Our target is an acyl carrier protein from the Terrabacteria group.

Here is its sequence: MSSEEILEKVKAIIVEQLGVADTAVTMEASFIDDLGADSLDIVELVMAIEEEFDIEIPDSDAEKVVTVGDVVDYIKENVQ

And here is our starting antibody Fv, its heavy chain (HC) and light chain (LC) each numbered sequentially: VH: EVTLKESGPALVKPTQTLTLTCTFSGFSLSTGMKVAGWIRQPPGKALEWLANIWKSGRKNYNPSLKNRLTISKDTSKNQVVLTMTNMDPVDTATYYCARFYLRSFDVWGQGTMVTVSS VL: DIQMTQSPSSLSASVGDRVTITCLASEDIKYYLAWYQQKPGKAPKLLIYANIRLVSGVPSRFSGSGSGTDYTLTISSLQPEDFATYYCQQSRNSSLTFGGGTKVEIK

Nothing here is measured in a lab; every structure and every outcome is a computer prediction.

## Variant 1: LC 31

We begin with LC p.Tyr31Phe, which is predicted to bind about as tightly as its parent, our name for the best design so far. In CDR-L1, the tyrosine rests against Ser39, Leu40 and Val43 on a target helix. Phenylalanine keeps those contacts, so the hydroxyl looks dispensable. With a tie, we keep the parent.

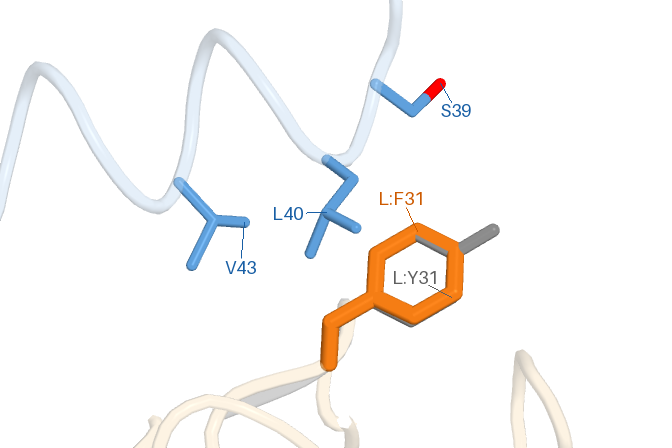
LC p.Tyr31Phe beside target Ser39, Leu40 and Val43, with the old side chain gray, the new one orange and target residues blue. In every panel, a dashed line is a polar contact in that particular model; the text follows the consensus of the predictions, so the two can differ.

## Variant 2: LC 31 and 32

For LC p.Tyr31Thr with LC p.Tyr32Leu, the predicted effect on binding is strongly unfavorable. In the parent, these neighboring rings cover the target helix from Ser39 to Met47. Without them, the binder has no reliable placement. Lost aromatic packing is a plausible cause, but we can't yet divide the blame.

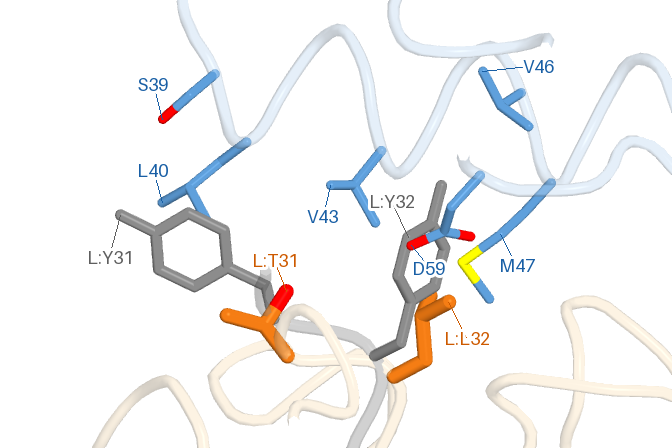
LC p.Tyr31Thr and p.Tyr32Leu near target Ser39, Leu40, Val43 and Met47.

## Variant 3: LC 31

If we apply LC p.Tyr31Thr alone, predicted binding drops sharply. Again the complex is uncertain, so we have no new contacts to read. But remember that phenylalanine is tolerated here. Threonine, short and branched, probably can't cover target Ser39, Leu40 and Val43 as a ring does.

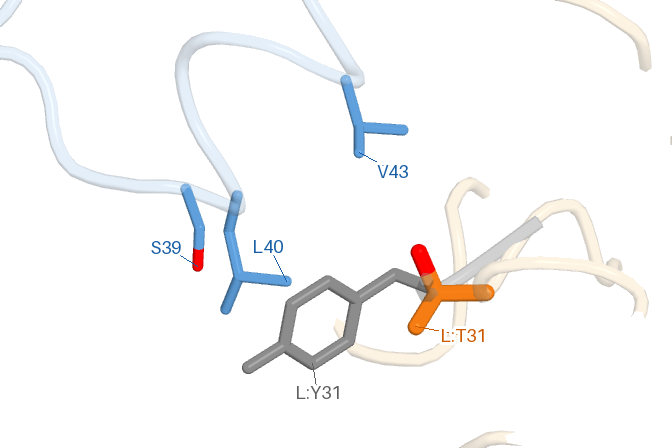
LC p.Tyr31Thr with target Ser39, Leu40 and Val43.

## Variant 4: HC 34 and 60

The form carrying HC p.Lys34Arg and HC p.Asn60Tyr is expected to grip the target about as tightly as the parent. The old residues only graze target Asp54 and Glu56, respectively. Now the arginine, in CDR-H1, forms salt bridges with target Glu51 and Asp54, while the CDR-H2 tyrosine and LC Ser94 hydrogen-bond to Glu56. It looks like a richer interface, so the contacts don't explain the tie. Neither swap is kept.

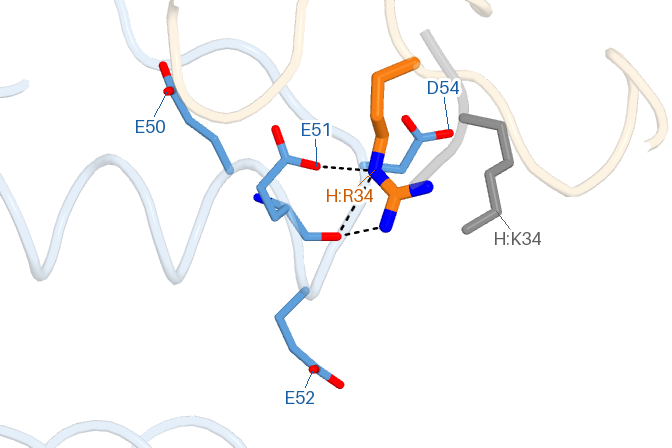
HC p.Lys34Arg near target Glu50, Glu51, Glu52 and Asp54.

## Variant 5: LC 50

Next, LC p.Ala50Trp; predicted binding is greatly diminished. This CDR-L2 alanine sits against target Met47, and with tryptophan no dependable complex emerges. The likely reading is that a spot suited to a methyl group has no room for an indole.

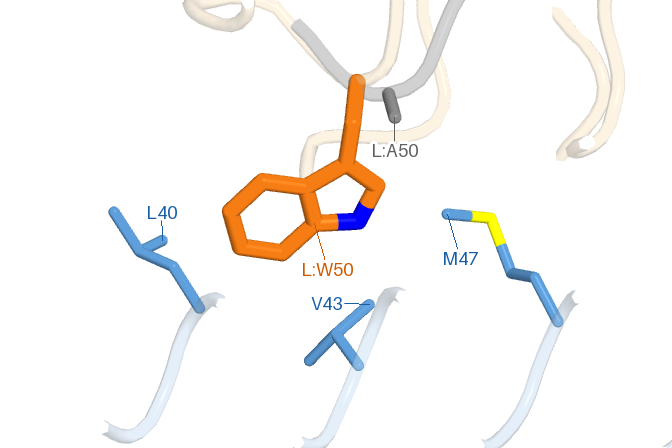
LC p.Ala50Trp beside target Leu40, Val43 and Met47.

## Variant 6: HC 54 and 103

Set against the parent, HC p.Trp54Arg with HC p.Arg103His ranks far lower for predicted binding. The parent's Trp54, in CDR-H2, lies on target Asp54 and Glu56. Its Arg103, in CDR-H3, leans on target Met47, pairs with Glu50 and hydrogen-bonds to the backbone of Ile57. The variant can't be placed with confidence, and either swap could be responsible.

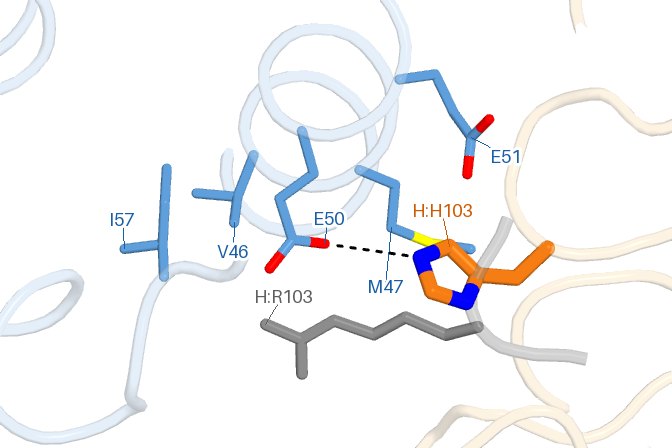
HC p.Arg103His among target Met47, Glu50, Glu51 and Ile57.

## Variant 7: HC 103 and LC 50

Now we evaluate HC p.Arg103Asn with LC p.Ala50Leu, and the result is modelled as a much looser binder. Both original residues touch target Met47; where their replacements sit is unclear. Asparagine lacks arginine's reach and charge, and leucine may crowd the alanine's spot, but this pair doesn't separate those explanations.

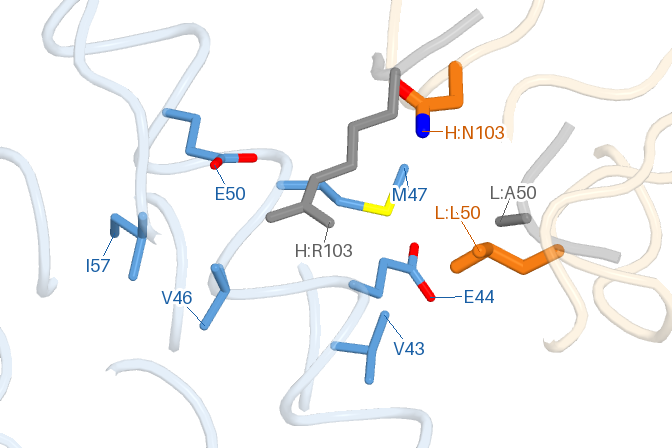
HC p.Arg103Asn and LC p.Ala50Leu around target Val43, Met47, Glu50 and Ile57.

## Variant 8: LC 32

For LC p.Tyr32Phe, the computed effect on binding is unfavorable. The tyrosine lies against target Val43 and Met47, and although phenylalanine keeps the ring, the binding arrangement becomes uncertain. So the hydroxyl seems to matter here, unlike next door at LC 31. The parent's contacts don't tell us why.

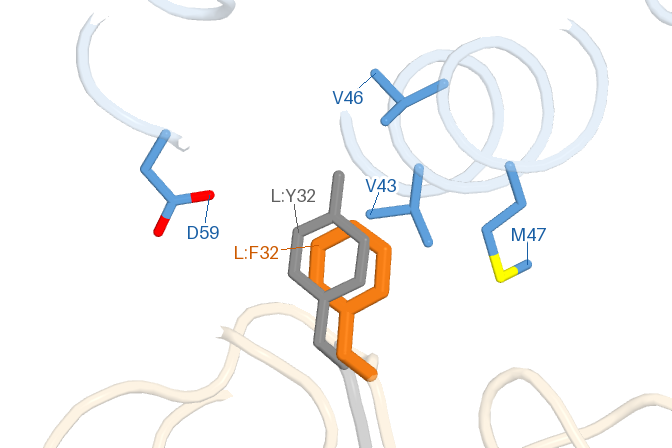
LC p.Tyr32Phe with target Val43, Val46, Met47 and Asp59.

## Variant 9: HC 103

If we make HC p.Arg103Met, binding is expected to fall steeply. Methionine could in principle mimic arginine's packing against target Met47, but its side chain offers neither a charge for Glu50 nor a hydrogen-bond donor for Ile57. We get no trustworthy complex, which suggests that packing alone isn't enough.

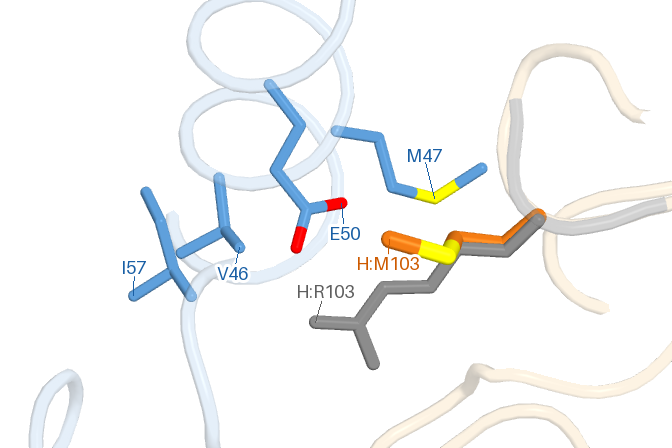
HC p.Arg103Met laid onto the parent's pose, with target Val46, Met47, Glu50 and Ile57.

## Variant 10: HC 32

The HC p.Gly32Ser form is predicted to hold the target about as tightly as the parent. Neither residue makes a lasting target contact from this CDR-H1 position, which fits a neutral result. We keep the glycine.

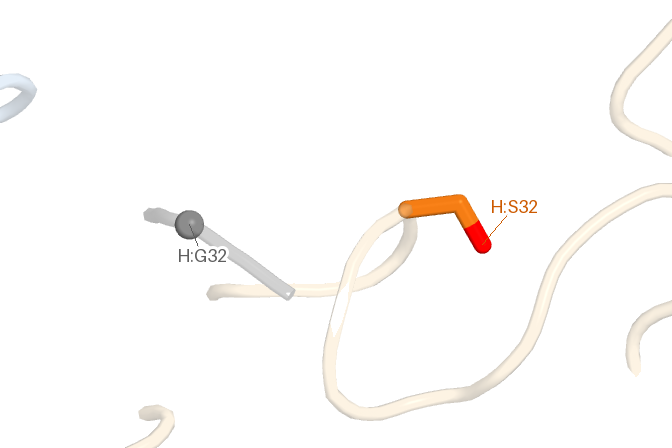
HC p.Gly32Ser, with the parent laid onto the new pose and no target residue near enough to draw.

## Variant 11: HC 103

Take HC p.Arg103Tyr; modelled binding is severely diminished. Tyrosine is large and can donate a hydrogen bond, yet the binder finds no convincing position. Presumably a rigid, neutral ring can't replace a flexible cation that reaches both target Glu50 and the Ile57 backbone.

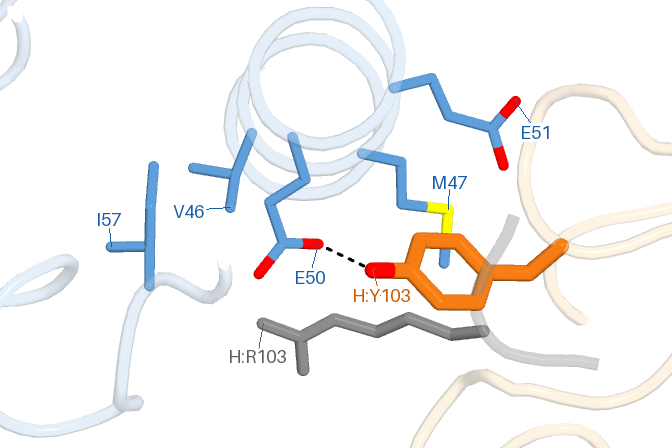
HC p.Arg103Tyr near target Met47, Glu50, Glu51 and Ile57.

## Variant 12: HC 33 and 58

Compared with the parent, HC p.Met33Gly with HC p.Arg58Lys ranks higher for predicted binding. In CDR-H2, Arg58 only brushes target Glu56, whereas lysine forms a salt bridge with it. In CDR-H1, Met33 has no consistent contact, and glycine just grazes target Glu51 and Asp54. Meanwhile, LC Ala50 loses its packing against target Met47.

The gain could come from a better-placed charge, a more flexible loop, or both. We carry both swaps forward in a new parent.

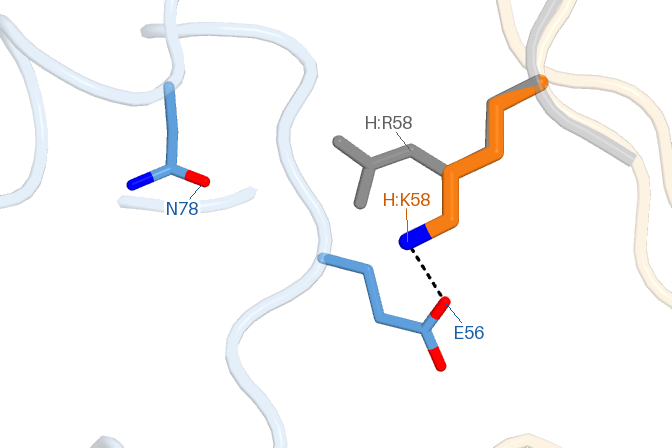
HC p.Arg58Lys with target Glu56 and Asn78.

## Variant 13: HC 58 and 103

Here we test HC p.Lys58Tyr with HC p.Arg103Lys, and the prediction is a far looser binder, with no reliable placement. Tyrosine can't keep the salt bridge to target Glu56. Lysine at HC 103 keeps the charge, but may not span target Glu50 and Ile57 as arginine's broad guanidinium does. Since the swaps come together, we can't judge either alone.

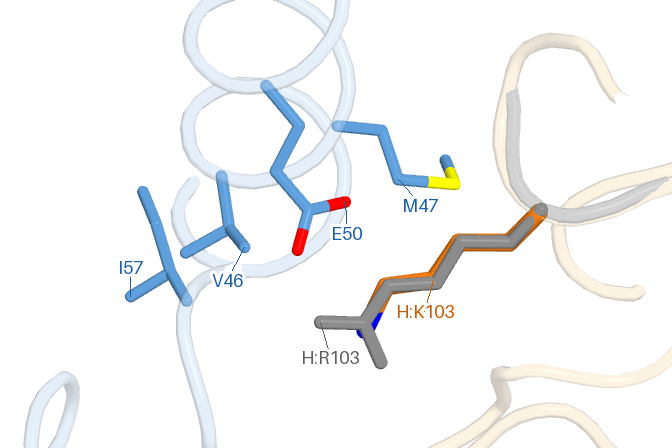
HC p.Arg103Lys laid onto the parent's pose, beside target Val46, Met47, Glu50 and Ile57.

## Variant 14: HC 54

For HC p.Trp54Arg on its own, the predicted effect is favorable. Tryptophan lies across the target loop at Asp54, Ile55 and Glu56. Arginine still packs against both acids, but adds salt bridges to them and a hydrogen bond to the Ile55 backbone. Elsewhere, HC Lys58 gains packing on target Glu56 and LC Tyr49 on Met47, while HC Lys34 loses a salt bridge to target Glu51.

A cation seems to suit this acidic loop, and the swap joins the parent. It also points to the histidine as the likely problem in variant 6, though the background differs.

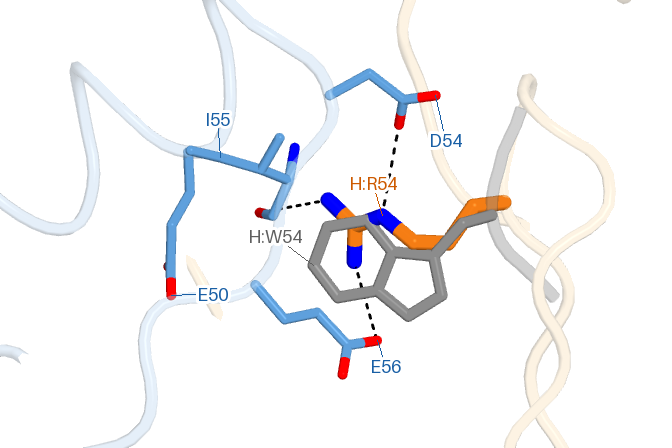
HC p.Trp54Arg beside target Glu50, Asp54, Ile55 and Glu56.

## Variant 15: HC 55 and LC 30

If we apply HC p.Lys55Ser and LC p.Lys30Asn, predicted binding goes up. At HC 55, in CDR-H2, old and new residues alike only skim target Asp54. In CDR-L1, Lys30 forms salt bridges with target Asp59 and Glu63, and asparagine trades those for glancing contact with Val43 and Asp59.

So we lose salt bridges and still improve. The contacts don't account for that, and neither swap can take the credit alone. Both go into the parent.

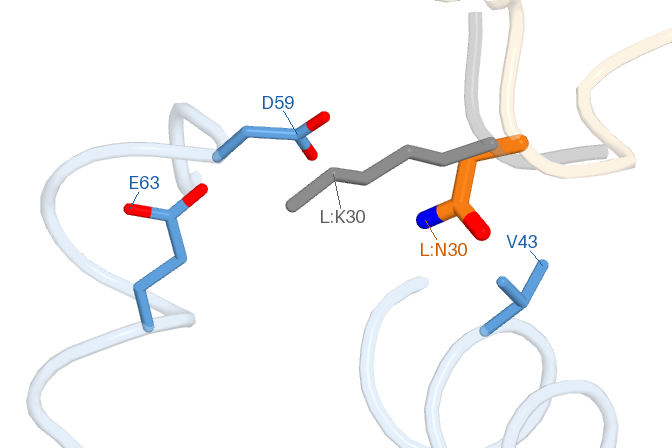
LC p.Lys30Asn with target Val43, Asp59 and Glu63.

## Variant 16: HC 32 and 102

The form with HC p.Gly32Lys and HC p.Leu102Arg is predicted to grip less tightly. The lysine gains contact with target Phe53 and Asp54. In CDR-H3, Leu102 rests on target Met47 and Glu51 and makes a backbone hydrogen bond to Glu51. Arginine instead packs against Met47 and Ala48 and forms a salt bridge with Glu51, while LC Tyr49 comes off Met47. Perhaps the lost hydrogen bond and packing outweigh the gains, but neither swap is isolated. The parent stays.

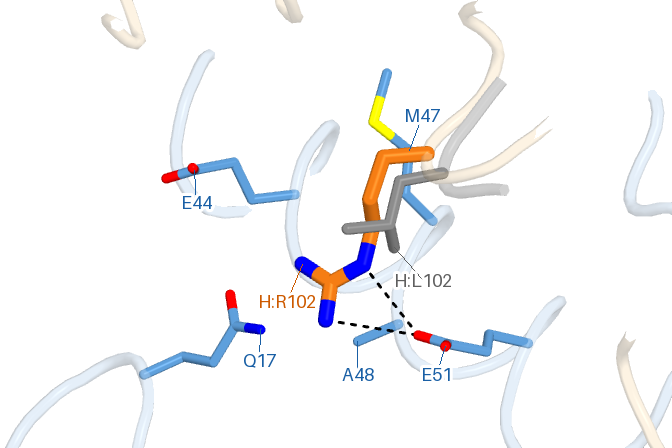
HC p.Leu102Arg near target Glu44, Met47, Ala48 and Glu51.

## Variant 17: HC 54

Against the parent, the reversal HC p.Arg54Trp ranks far lower for predicted binding. Tryptophan touches target Ile55 and Glu56, but the salt bridges to Asp54 and Glu56 are gone. HC Lys58 also loses its packing on Glu56, and HC Asn60 its hydrogen bond there. A new salt bridge from LC Arg92 to target Glu63 apparently can't compensate. The arginine may help seat its neighbors on this loop, and we keep it.

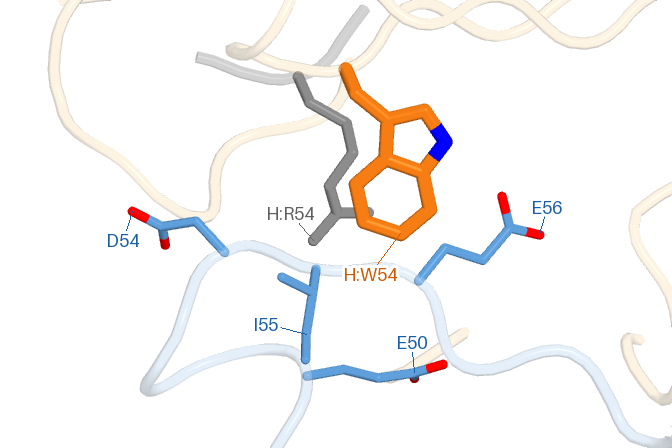
HC p.Arg54Trp with target Glu50, Asp54, Ile55 and Glu56.

## What the predictions favor

Our best design is variant 15, predicted to bind far better than the start. It carries HC p.Met33Gly, p.Trp54Arg, p.Lys55Ser and p.Arg58Lys, plus LC p.Lys30Asn.

Here is its sequence: VH: EVTLKESGPALVKPTQTLTLTCTFSGFSLSTGGKVAGWIRQPPGKALEWLANIRSSGKKNYNPSLKNRLTISKDTSKNQVVLTMTNMDPVDTATYYCARFYLRSFDVWGQGTMVTVSS VL: DIQMTQSPSSLSASVGDRVTITCLASEDINYYLAWYQQKPGKAPKLLIYANIRLVSGVPSRFSGSGSGTDYTLTISSLQPEDFATYYCQQSRNSSLTFGGGTKVEIK

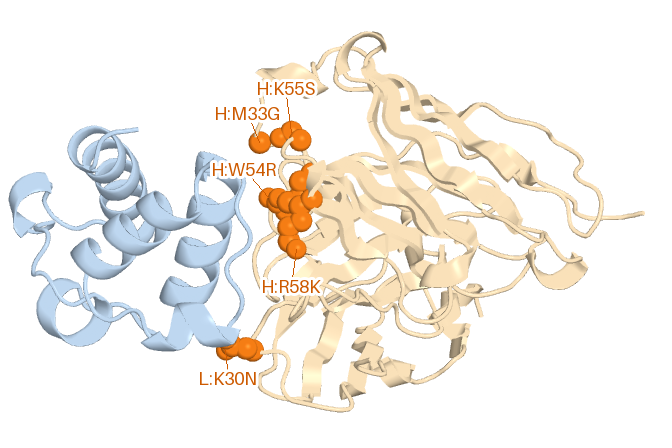
The final complex, with the target pale blue, the binder pale orange and side chains that differ from the start as orange spheres.

So what does this target want? At its acidic loop, the predictions favor well-placed cations: HC Arg54 pairing with target Asp54 and Glu56, and HC Lys58 with Glu56, supported by a hydrogen bond from HC Asn60. They also favor arginine at HC 103, linking target Met47, Glu50 and Ile57. Every variant that replaces it fares far worse, although only methionine and tyrosine are tried alone.

Along the helix, they favor close packing: an aromatic ring at LC 31, tyrosine at LC 32, a small residue at LC 50 and, less certainly, leucine at HC 102. LC Arg53 and Arg92 pair with target Glu44 and Asp59, respectively, but no swap tests them.

Finally, the predictions argue against shrinking the CDR-L1 rings, crowding target Met47, or adding positive charge simply because the target is acidic. Extra salt bridges can come with a tie or a loss, and our best design improves on its parent while giving up two lysines.